# Substitutions in a minibinder against a PepSY domain-containing protein

The target was a PepSY domain-containing protein from Bacillaceae.

Target sequence: MKWGRFLLGMAAGALGGYLLFKRTQDRPLRPEKIIETLKKQYKEQMTIVGSWIYVEPRTEEMEGVQYRIYQCGLTGLVDGKPHHFEFKVDADTGHVLQVEN

Starting binder: SLREKYEELIELMKSTLENFDLSPEQREGIENLIEIIQIAYSEYEEIKTGLIFDGEPFAKLAEKMLKEMPGIMGEIFPMMMEFIEELKAVANQ

All structures and binding effects here were computed, and none was tested by experiment.

## Step 1: I to E at position 52

The I to E substitution at position 52 compromised predicted affinity. On the binder's strand, I52 had paired backbones with target I53 and rested against target E32 and V55. The variant could not be placed reliably, perhaps because glutamate suited neither the acidic nor the nonpolar neighbors.

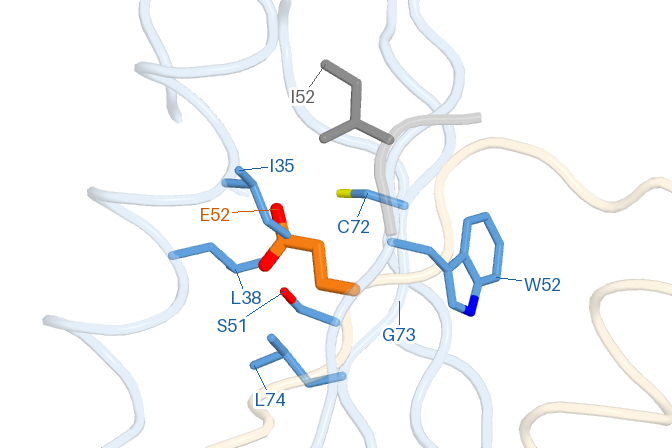
I to E at position 52, overlaid on the earlier pose, with the old side chain gray, the new orange, and target residues including S51 and W52 blue. Only one of the repeated predictions is pictured each time, with dashes for its possible hydrogen bonds; the text counts only contacts that most of the models share.

## Step 2: N to I at position 32

With N to I at position 32, predicted affinity fell. N32, in the binder's second helix, had touched target P82 and hydrogen-bonded to the backbone of target G80. Isoleucine's side chain cannot make that bond, which may explain why no dependable pose emerged.

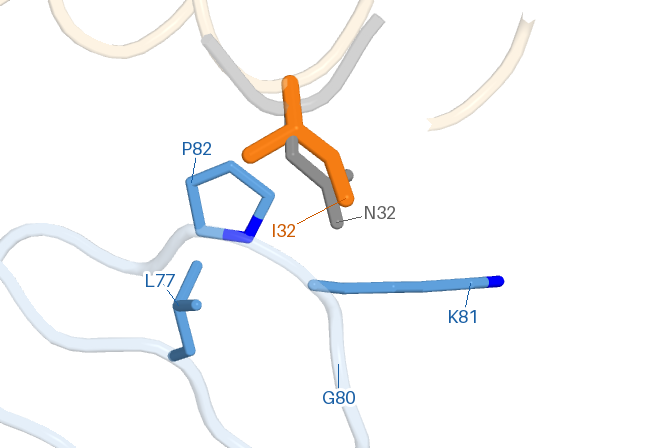
N to I at position 32, near target G80 and P82.

## Step 3: E to I at position 35, I to N at 52, F to Y at 53

Weaker binding was computed for these three substitutions together. Binder E35 had touched target P82, I52 had lain along the target's strand, and F53 had grazed target S51 and W52. The variant's placement was uncertain, and no single change could be blamed.

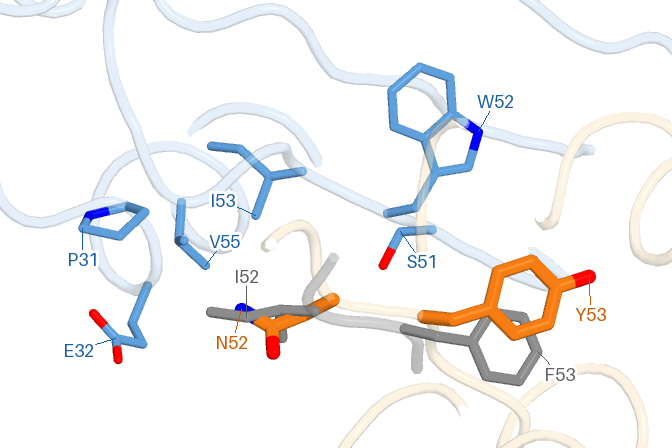
I to N at position 52 and F to Y at 53, overlaid on the earlier pose near target W52 and I53.

## Step 4: N to W at position 32

The variant with N to W at position 32 was a weaker predicted binder than the incumbent, still the starting design. It too lacked a convincing pose, suggesting that the site beside target G80 preferred a small hydrogen-bonding group to hydrophobic bulk.

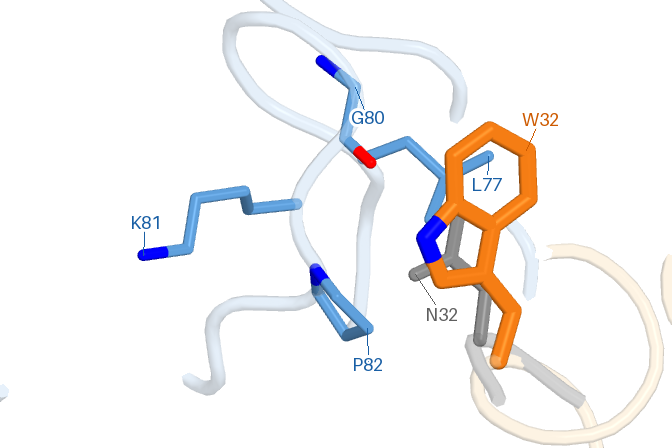
N to W at position 32, near target G80 and P82.

## Step 5: E to I at position 43

When E to I at position 43 was modeled, the complex was greatly stabilized. From the binder's second helix, glutamate had leaned on target W52, while isoleucine met both that ring and target H84. A nonpolar side chain probably suited the rings and removed repulsion from nearby target E86. This variant became the incumbent.

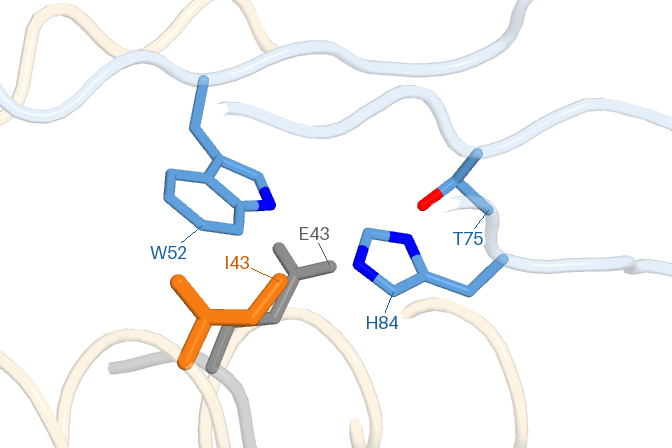
E to I at position 43, with target W52, T75 and H84.

## Step 6: E to R at position 46

With E to R at position 46, the model looked like a better binder than the incumbent. E46, one helical turn beyond binder I43, had made no lasting contact. Arginine, long and positively charged, formed a salt bridge with target E86, the likely source of the gain. The substitution was carried forward.

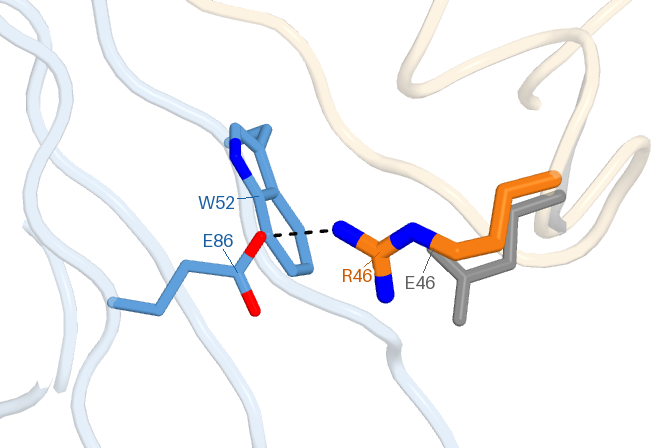
E to R at position 46, with target W52 and E86.

## Step 7: I to R at position 43, R to Y at 46, P to M at 57

This triple substitution severely compromised predicted affinity. Binder R43 still touched target W52 and took over the bridge to target E86, while Y46 found no stable partner. Binder M57 added target I48 to its contact with target V49, but binder F53 lost target W52. A relocated bridge and extra packing apparently could not cover the losses.

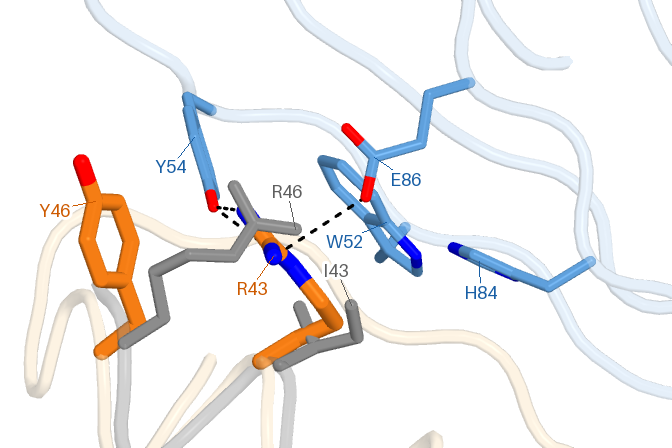
I to R at position 43 and R to Y at 46, near target W52 and E86.

## Step 8: L to E at position 51

For L to E at position 51, predicted affinity fell sharply. L51, on the binder's strand, had nestled against target W52 and Y54. The variant had no trustworthy pose, plausibly because a carboxylate is costly to bury against aromatic rings.

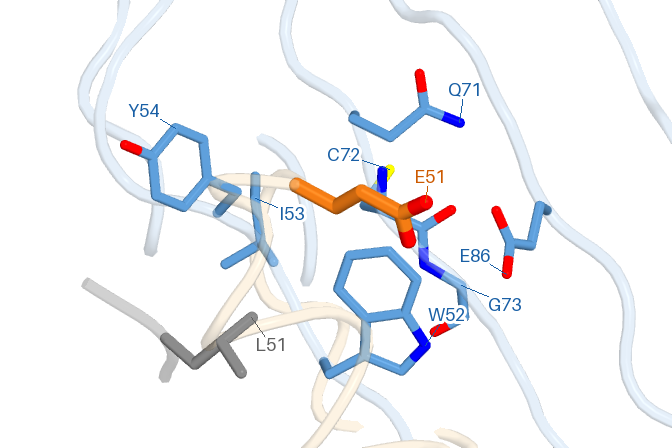
L to E at position 51, overlaid on the earlier pose near target W52 and Y54.

## Step 9: R to H at position 46, L to K at 51, D to E at 54

Much weaker binding was computed for this combination. It altered the binder's salt-bridge partners for target E86 and K39, along with the leucine against target W52 and Y54. The complex could not be modeled with confidence, and any of the three might have contributed.

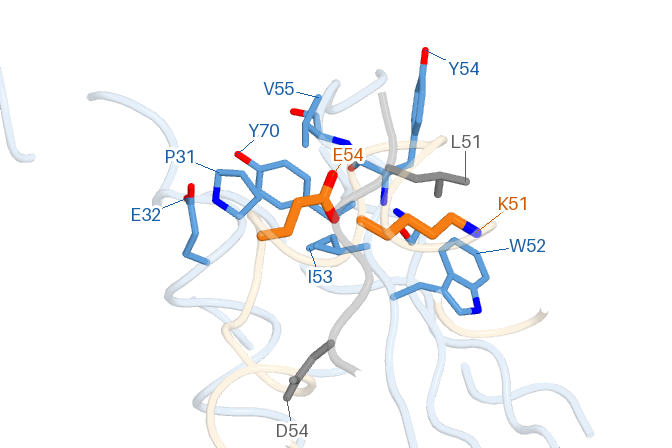
L to K at position 51 and D to E at 54, overlaid on the earlier pose near target W52 and Y54.

## Step 10: I to S at position 39

The variant with I to S at position 39 was about equal to the incumbent in predicted binding. Serine kept this helix position's contact with target H84 and added a hydrogen bond to it. Binder E35 also bonded to that histidine, while binder I43 lost touch with it. Polar gains seemed to offset lost packing, and the incumbent stayed.

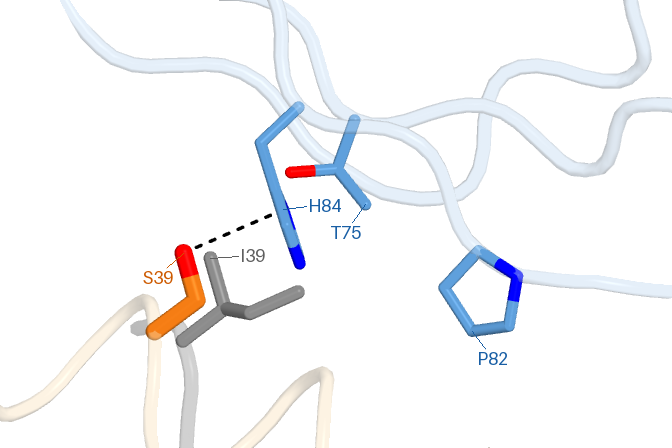
I to S at position 39, with target T75, P82 and H84.

## Step 11: I to E at position 43

When I to E at position 43 was modeled, the complex was strongly destabilized. The restored glutamate touched target W52 and H84, as isoleucine had, but put a negative charge near target E86. That pointed to charge, more than the list of neighbors, as the problem.

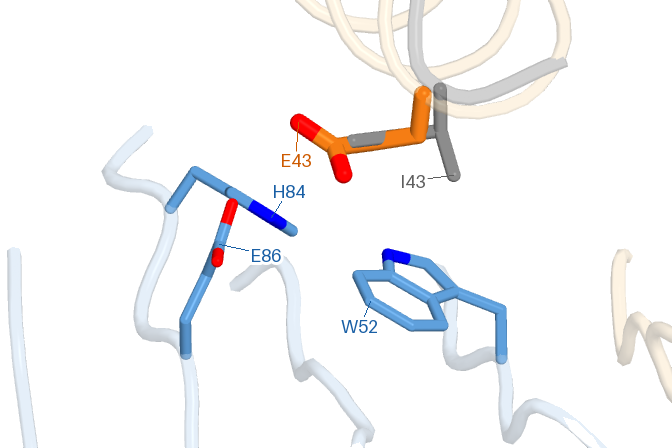
I to E at position 43, with target W52, H84 and E86.

## Step 12: E to W at position 28

With E to W at position 28, the model looked like a much worse binder. E28, in the binder's second helix, had only brushed target G80 and K81, and tryptophan settled against that glycine. These contacts did not explain the loss, although E28's salt bridge with target K81 in the starting design hinted that charge mattered.

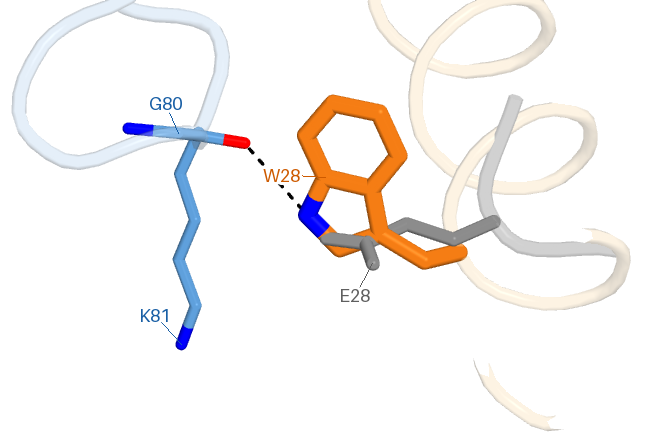
E to W at position 28, with target G80 and K81.

## Step 13: I to V at position 43

The I to V substitution at position 43 essentially spared predicted affinity. The shorter valine kept target W52 but lost target H84, suggesting that nonpolar contact with the tryptophan was enough. The incumbent retained isoleucine.

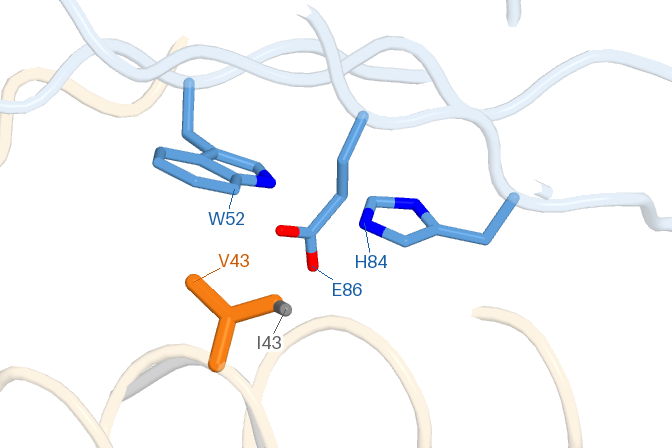
I to V at position 43, with target W52, H84 and E86.

## Step 14: F to D at position 58

For F to D at position 58, predicted affinity fell steeply. F58, in the binder's third helix, had made a backbone hydrogen bond with target V49. Aspartate could in principle do the same, so that contact did not explain the lack of a reliable pose. The ring may have supported the binder's own fold.

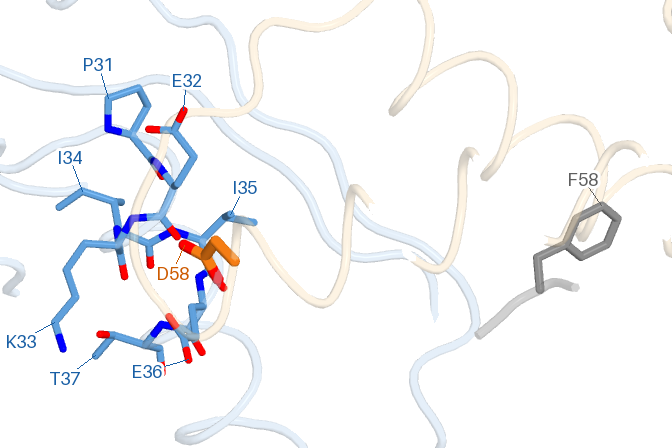
F to D at position 58, overlaid on the earlier pose with target P31 through T37.

## Step 15: G to M at position 50

Weaker binding was computed for G to M at position 50. This binder loop residue kept its backbone bond to target V55 and gained packing against target Y54, V55 and E56. However, binder F53 lost its contact with target W52, which may have outweighed the additions.

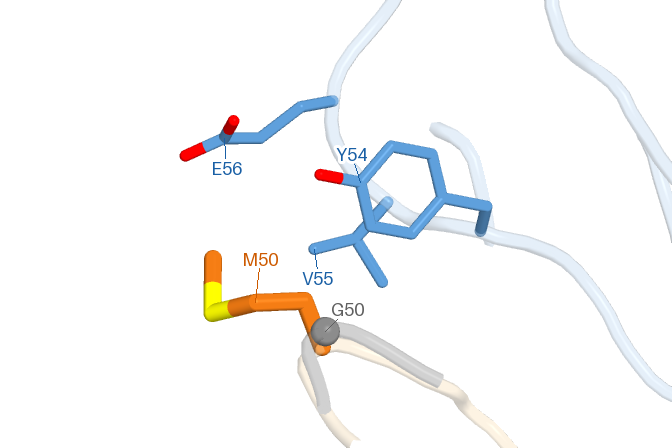
G to M at position 50, with target Y54, V55 and E56.

## Step 16: E to I at position 28, L to A at 51, F to L at 53

This variant was a far weaker predicted binder than the incumbent. Binder E28 had been peripheral, but L51 and F53 had both covered target W52. Shrinking them may explain why no clear binding mode emerged, though their effects were not separated.

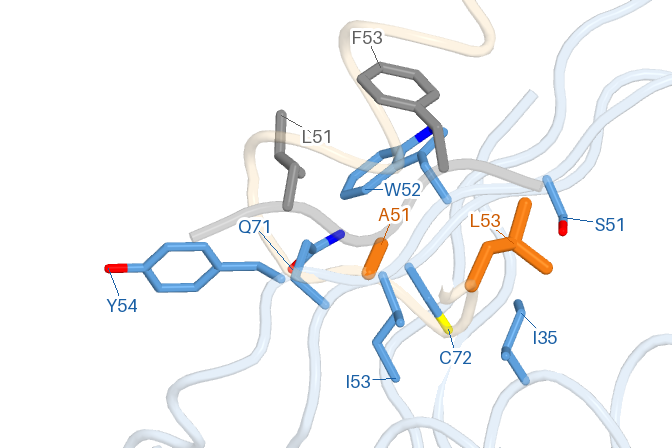
L to A at position 51 and F to L at 53, overlaid on the earlier pose near target W52 and Y54.

## Step 17: D to H at position 54

When D to H at position 54 was modeled, the complex was badly destabilized. On the binder's strand, D54 had formed a salt bridge with target K39 and a backbone bond with target S51. Histidine removed the negative charge and added bulk, and either might explain the uncertain placement.

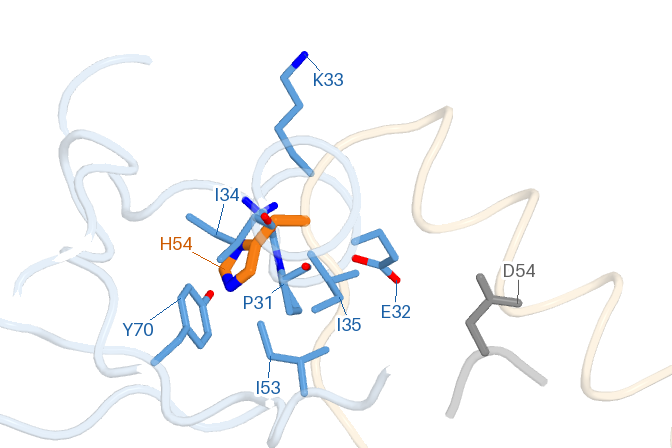
D to H at position 54, overlaid on the earlier pose with target R30 through I35.

## Step 18: G to N at position 50, G to L at 55, N to A at 92

With these three substitutions, the model looked like a better binder, and all were carried forward. Binder N50 kept the backbone bond to target V55 and added contacts with target Y54, V55 and E56. Binder L55, also in a loop, skimmed target V49 and G50, while position 92 in the fourth helix made no persistent contact before or after.

Binder L51 meanwhile lost target Y54, and binder I52 lost packing against target E32 and I53. Methionine at position 50 had reached the same neighbors as asparagine and fared worse, so contacts alone did not explain the gain, and no one substitution could be credited.

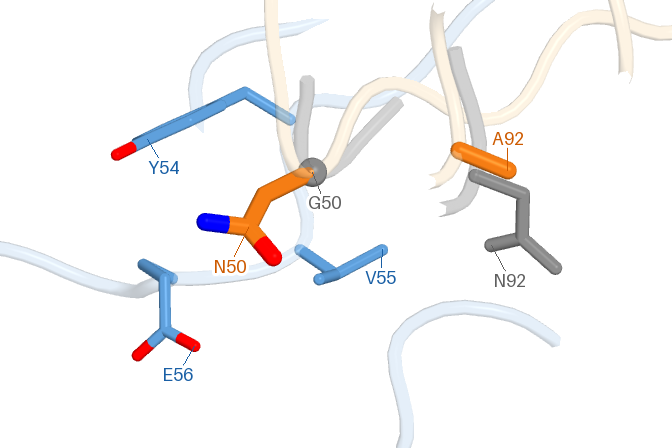
G to N at position 50 and N to A at 92, with target Y54, V55 and E56.

## Step 19: R to K at position 46, I to V at 52, D to S at 54

This triple substitution left predicted affinity about level, and the incumbent stayed. Binder K46 preserved the bridge to target E86, and V52 kept the contacts with target I53 and V55. Binder S54 held the backbone bond to target S51 and traded the salt bridge with target K39 for a hydrogen bond. Each replacement seemed to do much of its predecessor's job.

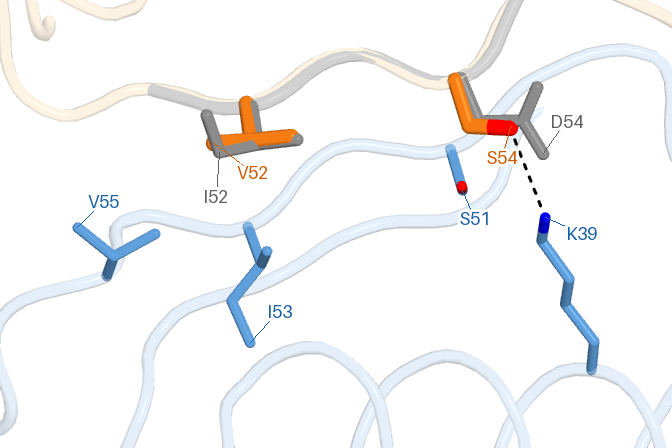
I to V at position 52 and D to S at 54, with target K39, S51, I53 and V55.

## The best design and what the predictions favored

The best design came from step 18 and was predicted to bind far better than the start. It carried E to I at position 43, E to R at 46, G to N at 50, G to L at 55 and N to A at 92.

Final binder: SLREKYEELIELMKSTLENFDLSPEQREGIENLIEIIQIAYSIYERIKTNLIFDLEPFAKLAEKMLKEMPGIMGEIFPMMMEFIEELKAVAAQ

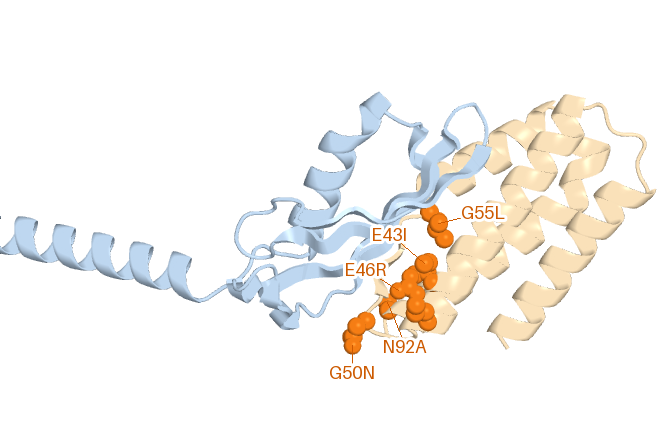
The final complex, with the target pale blue, the binder pale orange and side chains differing from the start as orange spheres.

The predictions favored a binder that paired backbones with target V49, S51, I53 and V55 through its positions 58, 54, 52 and 50, and surrounded target W52 with nonpolar side chains: I or V at 43, together with I47, L51 and F53. Around that core, they favored a positive residue at binder position 46 facing target E86, a branched nonpolar one at 52, and asparagine at 32 for target G80. At binder position 54, aspartate suited target K39, with serine tolerated in combination, while position 39 accepted isoleucine or serine.

They disfavored acidic side chains at binder positions 43, 51, 52 and 58, hydrophobic replacements at 32, tryptophan at 28, methionine at 50 and histidine at 54.